# Fitting an antibody to a Nif11-like precursor peptide

How can an antibody grip a surface where acidic and basic side chains crowd around a hydrophobic patch? It must cover the nonpolar groups while finding partners for polar ones that lose their water. The target here is a Nif11-like leader peptide family natural product precursor from Treponema primitia.

Target: MAMHSAIEFIDRIRRDRSFRIAGYSVNTPEQFSAWIKAAGYNFTAGEIDDAFRVILLKAADEEAAEEIKEIRQWYTLQAQGMRS

Starting antibody Fv: VH: EVKLHQSGAELVNPGASVKISCKAPGYTSTYLSAEWVKQRPGHGLEWIGEIVADLGYTNYNEKFKDKATFTADTSSNTAYMQLSSLTSDDSAVYYCAKTNLQYWGQGTTVTVSS VL: DIELTQSPSSMYASLGERVTITCKASQDIDDDLNWFQQKPGKSPKTLIYHTNNLKDGVPSRFSGSGSGQDYSLIISSLEFEDMGIYYCLQDYSSPDTFGGGTKLELK

All structures and binding effects described here are computed, not measured. Numbering is sequential along each chain. Antibody residues carry VH or VL, and unprefixed residues belong to the target. Each variant is built on and compared with the working design, the best so far.

## Variant 1: VH p.Ser29His/VH p.Leu55Gln/VL p.Asp32Tyr

Problem: What follows from changing CDR-H1, CDR-H2 and CDR-L1 together?

Solution: The combination is predicted to be very harmful, with no reliable pose. Beforehand, VH Ser29 hydrogen-bonds to Asp11, VL Asp32 pairs with Lys37, and VH Leu55 covers Ile7, Val54, Ile55 and Lys58. Polar glutamine may suit that greasy patch poorly.

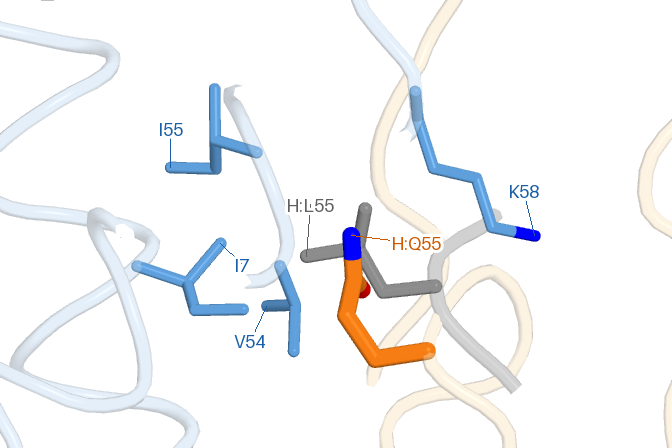
VH p.Leu55Gln beside Ile7, Val54, Ile55 and Lys58, with the old side chain gray, the new orange and the target blue. Throughout, dashed lines are the polar contacts of just the one model drawn; the text follows the consensus of the predictions, so the two can differ.

## Variant 2: VH p.Ser33Thr/VH p.Thr99Glu

Problem: How do an extra methyl in CDR-H1 and an acid in CDR-H3 fare?

Solution: The pair is predicted to be helpful and is carried forward. VH Thr33 keeps serine's hydrogen bond to Glu8 and adds packing against it and His4. VH Glu99 bonds to Glu8 through its backbone and gains packing and a hydrogen bond with Tyr41. These gains may outweigh repulsion from Glu8.

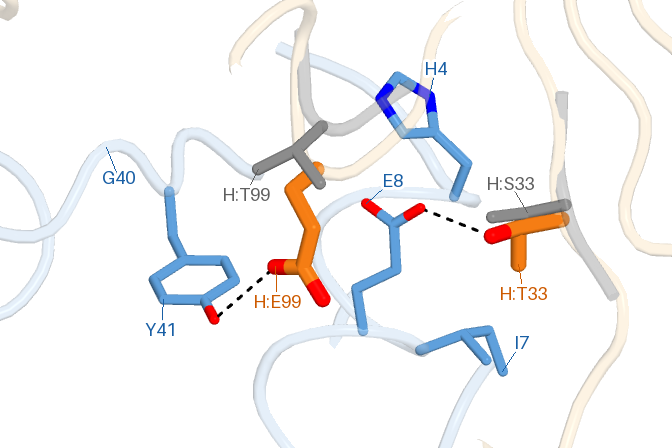
VH p.Ser33Thr/VH p.Thr99Glu near His4, Glu8 and Tyr41.

## Variant 3: VH p.Tyr31Trp/VH p.Lys98His/VL p.Asp91Glu

Problem: What do two new rings and a longer acid do?

Solution: They are predicted to be strongly harmful. VH Trp31 extends tyrosine's reach to Ile10 and Ile68, and VH His98 rests on Glu8. However, VL Glu91 loses aspartate's hydrogen bonds to Met1 and Asn42, and the VL Asp32 salt bridge disappears, probably weakening the light chain's hold.

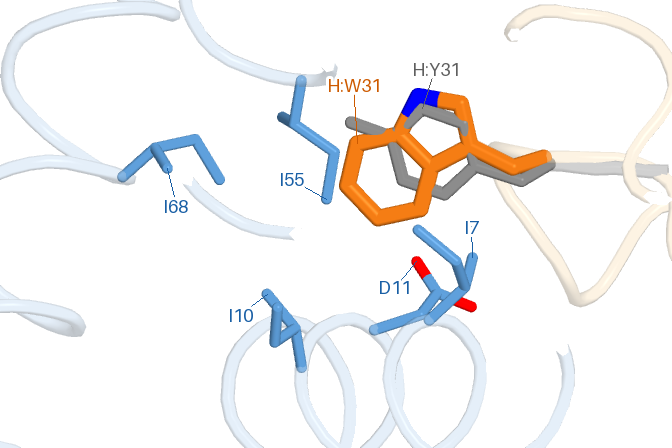
VH p.Tyr31Trp among Ile7, Ile10, Asp11, Ile55 and Ile68.

## Variant 4: VH p.Thr28Asp/VH p.Asn100Thr/VL p.Tyr49His

Problem: What if CDR-H1, CDR-H3 and the VL framework each take a different polar residue?

Solution: This set is predicted to be helpful and becomes the working design. VL His49 still lies against Gly40 and gains a hydrogen bond to the Ala38 backbone. Yet VH Asp28 loses hydrogen bonds to Arg15, and VH Thr100 those to His4 and Gly40, so contacts hardly explain the gain.

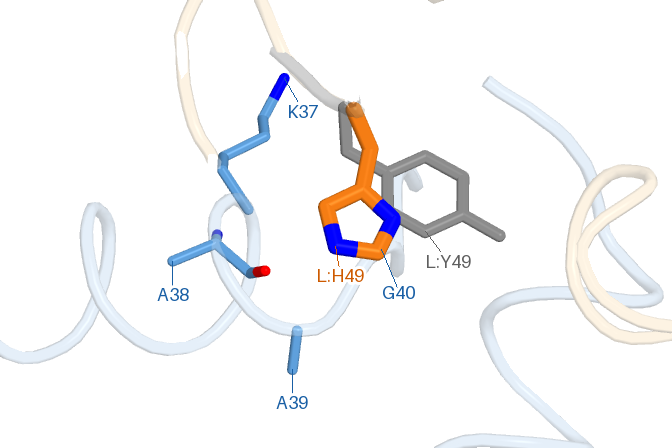
VL p.Tyr49His beside Ala38, Ala39 and Gly40.

## Variant 5: VH p.Ser29Val/VH p.Glu35Arg/VH p.Glu50Ser

Problem: What comes of replacing a hydroxyl and two acids?

Solution: The result is predicted to be very harmful. VH Val29 cannot keep serine's bond to Asp11. VH Arg35 stops hydrogen-bonding to His4, while VH Ser50 bonds to that residue's side chain instead of its backbone. The histidine may prefer acidic neighbors.

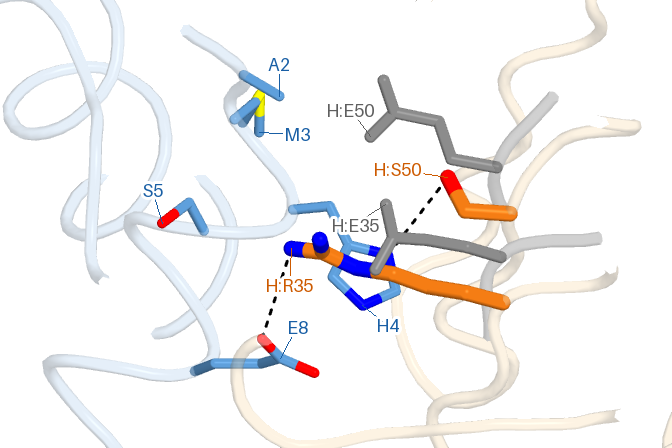
VH p.Glu35Arg/VH p.Glu50Ser around Met3 and His4.

## Variant 6: VH p.Asp54Asn/VH p.Tyr57Leu/VH p.Thr100Ile

Problem: How does a less polar CDR-H2 and CDR-H3 perform?

Solution: It is predicted to be harmful. VH Ile100 settles against Ser5, Tyr41 and Asn42, where threonine made little contact. But VH Asn54 loses a backbone bond to Lys58, and VH Leu57 only grazes Met3, which tyrosine covered. The CDR-H2 losses may dominate.

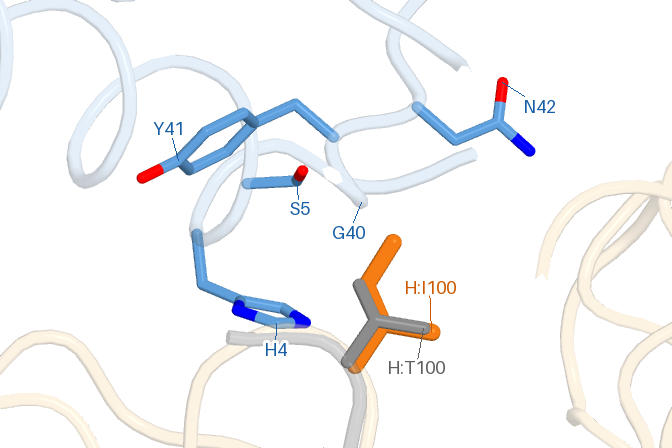
VH p.Thr100Ile near Ser5, Tyr41 and Asn42.

## Variant 7: VH p.Thr100Leu/VL p.Tyr92His

Problem: What about leucine in CDR-H3 and a smaller ring in CDR-L3?

Solution: These are predicted to be harmless but no real improvement, so the working design stays. VH Leu100 gains packing on Ser5, Tyr41 and Asn42 and a backbone bond to His4. VL His92 largely releases Met1, perhaps cancelling the benefit.

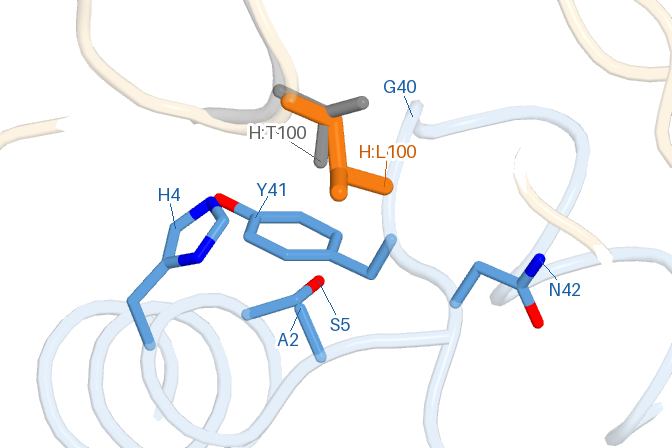
VH p.Thr100Leu near His4, Ser5, Tyr41 and Asn42.

## Variant 8: VH p.Tyr31Leu/VH p.Leu55Ile/VL p.His49Asn

Problem: What happens when two rings go and a leucine becomes isoleucine?

Solution: The trio is predicted to be helpful and is adopted. VH Leu31 keeps tyrosine's contacts with Ile7 and Ile55 and adds Lys58. VH Ile55 keeps Val54 but leaves Ile7, and VL Asn49 keeps Gly40 but drops the Ala38 bond. Nearby, VH Asp28 forms a salt bridge with Arg14 and VH Thr30 packs against Asp11 and Arg14, suggesting a better-seated CDR-H1.

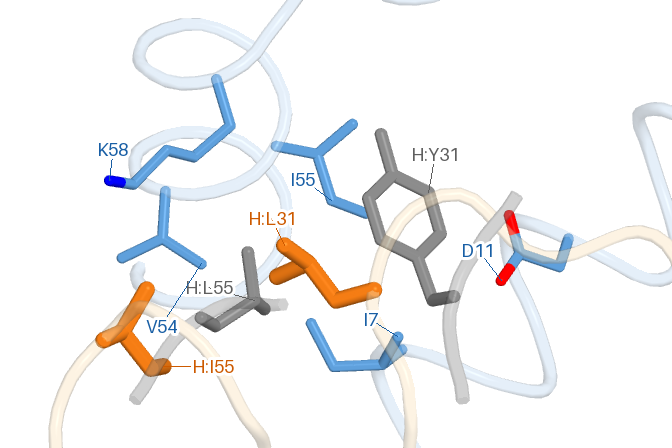
VH p.Tyr31Leu/VH p.Leu55Ile by Ile7, Val54, Ile55 and Lys58.

## Variant 9: VH p.Glu50Thr/VH p.Glu99Asn/VL p.Asp91Val

Problem: What is the effect of making three acidic positions neutral?

Solution: It is predicted to be severely harmful. VH Thr50 loses the bond to the His4 backbone, and VL Val91 its bond to Asn42. VH Asn99 still holds Glu8 and Tyr41 but, being uncharged, forfeits the salt bridge to Arg15 that glutamate makes in the working design.

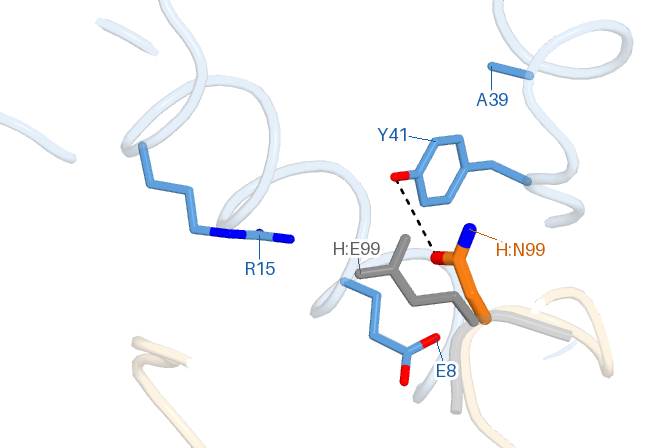
VH p.Glu99Asn near Glu8, Arg15 and Tyr41.

## Variant 10: VH p.Glu99Tyr/VH p.Thr100Val/VL p.Tyr92Ser

Problem: How does a more hydrophobic CDR-H3 combine with a trimmed CDR-L3?

Solution: Together they are predicted to be very harmful. VH Tyr99 touches Glu8 but abandons Arg15 and Tyr41. VH Val100 trades a hydrogen bond to the Gly40 backbone for broader packing, and VL Ser92 leaves Met1. Packing seems a poor substitute for these polar links.

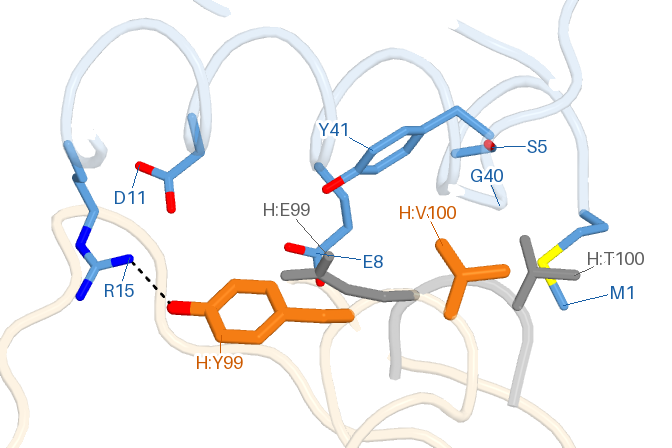
VH p.Glu99Tyr/VH p.Thr100Val near Glu8, Arg15, Gly40 and Tyr41.

## Variant 11: VH p.Leu31Thr/VH p.Thr33Ser

Problem: What do smaller side chains do in CDR-H1?

Solution: They are predicted to be strongly harmful. VH Thr31 touches Ile7 and Asp11 but no longer reaches Ile55 or Lys58. VH Ser33 retains the Glu8 bond without packing on His4, Ile7 or Glu8. The lost nonpolar cover is a likely cause.

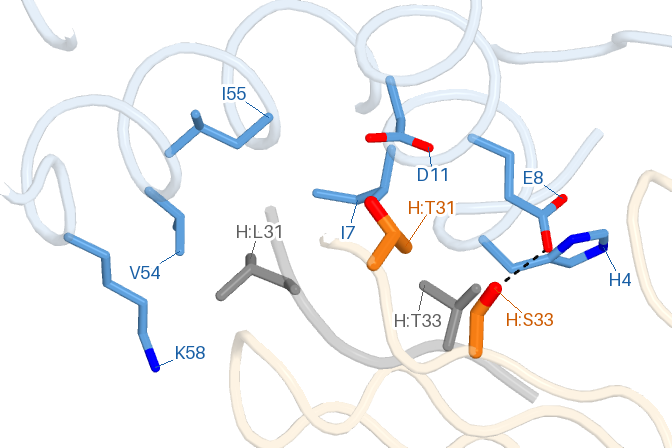
VH p.Leu31Thr/VH p.Thr33Ser near His4, Ile7, Glu8 and Ile55.

## Variant 12: VH p.Leu31Val/VL p.Asp32Tyr

Problem: How does valine in CDR-H1 pair with tyrosine in CDR-L1?

Solution: This pairing is predicted to be harmful. VH Val31 is nonpolar but apparently too short for Ile55 and Lys58. VL Tyr32 lies against Met1, Lys37 and Asn42, giving up aspartate's salt bridge to Lys37 and hydrogen bond to Asn42.

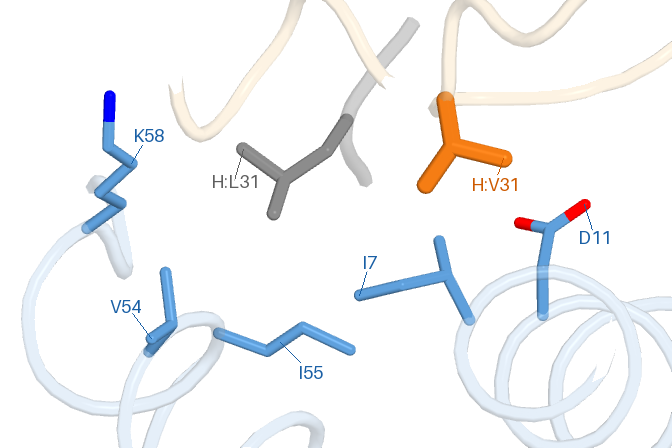
VH p.Leu31Val near Ile7, Asp11, Ile55 and Lys58.

## Variant 13: VH p.Asp28Arg/VH p.Thr100Arg/VL p.Lys55Gly

Problem: What follows from adding two arginines and removing a CDR-L2 lysine?

Solution: The changes are predicted to be very harmful. VH Arg28 loses Arg14 and Arg15, plausibly through repulsion. VH Arg100 packs on Ser5, Gly40 and Tyr41 but reaches Glu8 only with its backbone. VL Gly55 loses lysine's bond to the Ala39 backbone.

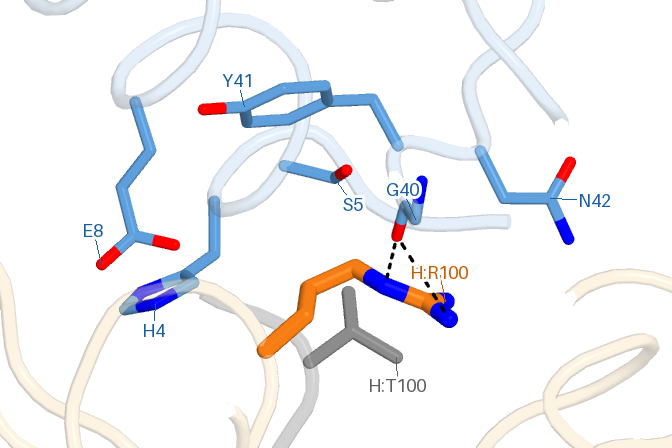
VH p.Thr100Arg near Ser5, Glu8, Gly40 and Tyr41.

## Variant 14: VH p.Leu31Ile/VH p.Glu99Asp/VL p.Tyr92Ser

Problem: How do two conservative swaps fare alongside serine in CDR-L3?

Solution: The variant is predicted to be harmful. VH Ile31 keeps leucine's partners and adds Val54, but VL Ser92 merely brushes Met1. VH Asp99 keeps Tyr41 yet misses Arg15 and sits near the like-charged Glu8, suggesting that the acid's length matters.

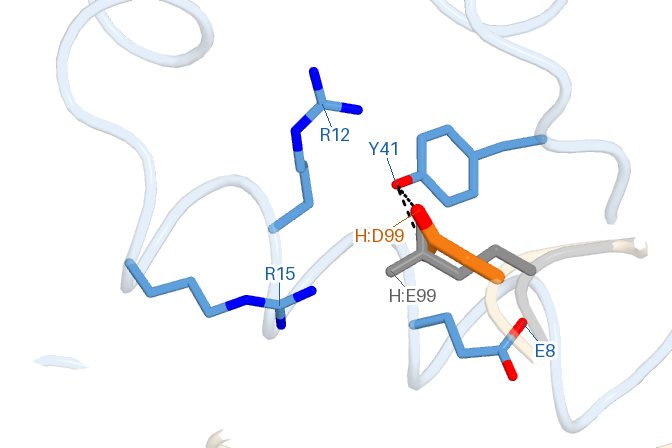
VH p.Glu99Asp near Glu8, Arg15 and Tyr41.

## Variant 15: VH p.Leu31Tyr/VL p.Asp32Gly

Problem: What if tyrosine returns to CDR-H1 while CDR-L1 takes glycine?

Solution: That is predicted to be harmful. VH Tyr31 exchanges Lys58 for Asp11, and the VH Asp28 salt bridge to Arg14 goes. VL Gly32, lacking a side chain, releases Lys37 and Asn42. Either change could be responsible.

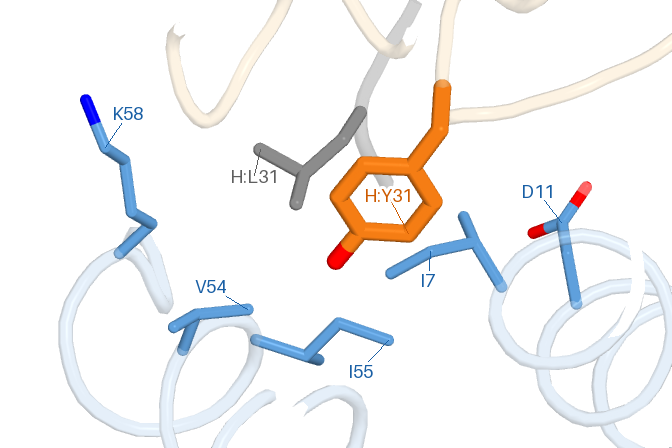
VH p.Leu31Tyr near Ile7, Asp11, Ile55 and Lys58.

## Variant 16: VH p.Thr30Gln/VH p.Glu50Leu

Problem: What do an amide in CDR-H1 and leucine in CDR-H2 bring?

Solution: They are predicted to be severely harmful, leaving the binding pose uncertain. Beforehand, VH Thr30 grips Asp11 through backbone and hydroxyl while touching Arg14 and Ile55. Glutamine may be too long there, and leucine's side chain cannot reproduce the VH Glu50 bond to the His4 backbone.

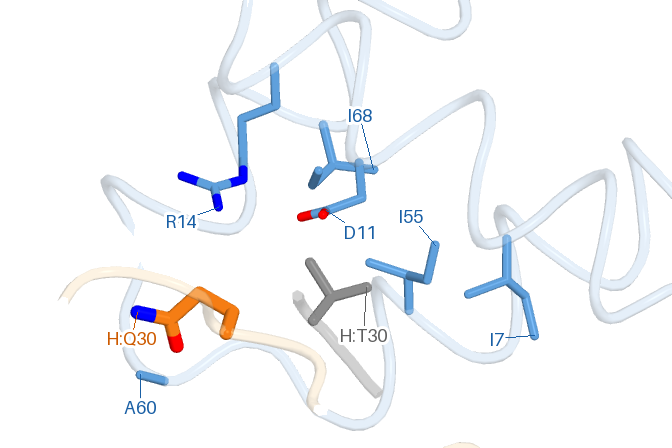
VH p.Thr30Gln near Asp11, Arg14 and Ile55.

## The resulting design

Variant 8 is best overall, with a confidently modelled interface and a predicted standing far above the start. It carries VH p.Thr28Asp/p.Tyr31Leu/p.Ser33Thr/p.Leu55Ile/p.Thr99Glu/p.Asn100Thr and VL p.Tyr49Asn.

Final sequence: VH: EVKLHQSGAELVNPGASVKISCKAPGYDSTLLTAEWVKQRPGHGLEWIGEIVADIGYTNYNEKFKDKATFTADTSSNTAYMQLSSLTSDDSAVYYCAKETLQYWGQGTTVTVSS VL: DIELTQSPSSMYASLGERVTITCKASQDIDDDLNWFQQKPGKSPKTLINHTNNLKDGVPSRFSGSGSGQDYSLIISSLEFEDMGIYYCLQDYSSPDTFGGGTKLELK

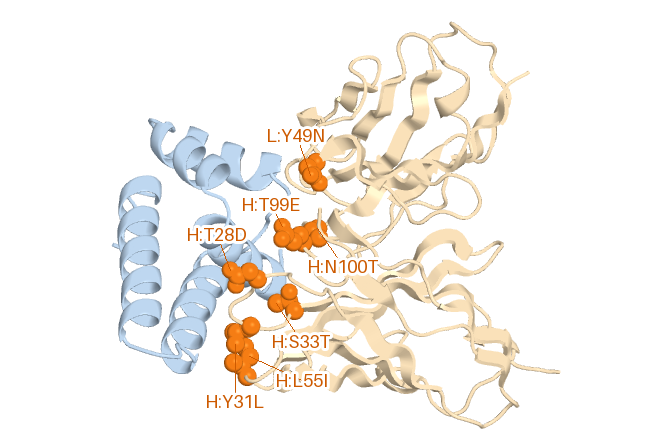
The final complex, with the target pale blue, the antibody pale orange and side chains differing from the start as orange spheres.

## What this target wants

No change was tested alone, so these preferences are inferences. The predictions favor acids facing the target's basic residues: VH Asp28 at Arg14, the long VH Glu99 at Arg15, and VL Asp32 at Lys37. They also favor VH Glu35 and VH Glu50 around His4, and VL Asp91 at Met1 and Asn42.

Along the target's first helix, compact VH Thr30 and VH Thr33 combine packing with hydrogen bonds to Asp11 and Glu8. The hydrophobic patch of Ile7, Val54 and Ile55 appears to suit medium aliphatic side chains, VH Leu31 and VH Ile55, while VH Tyr57 and VL Tyr92 cover Met3 and Met1 with their rings.

The predictions argue against neutralizing or reversing those acids, shortening VH Leu31 or VH Glu99, and giving up polar links merely for extra packing.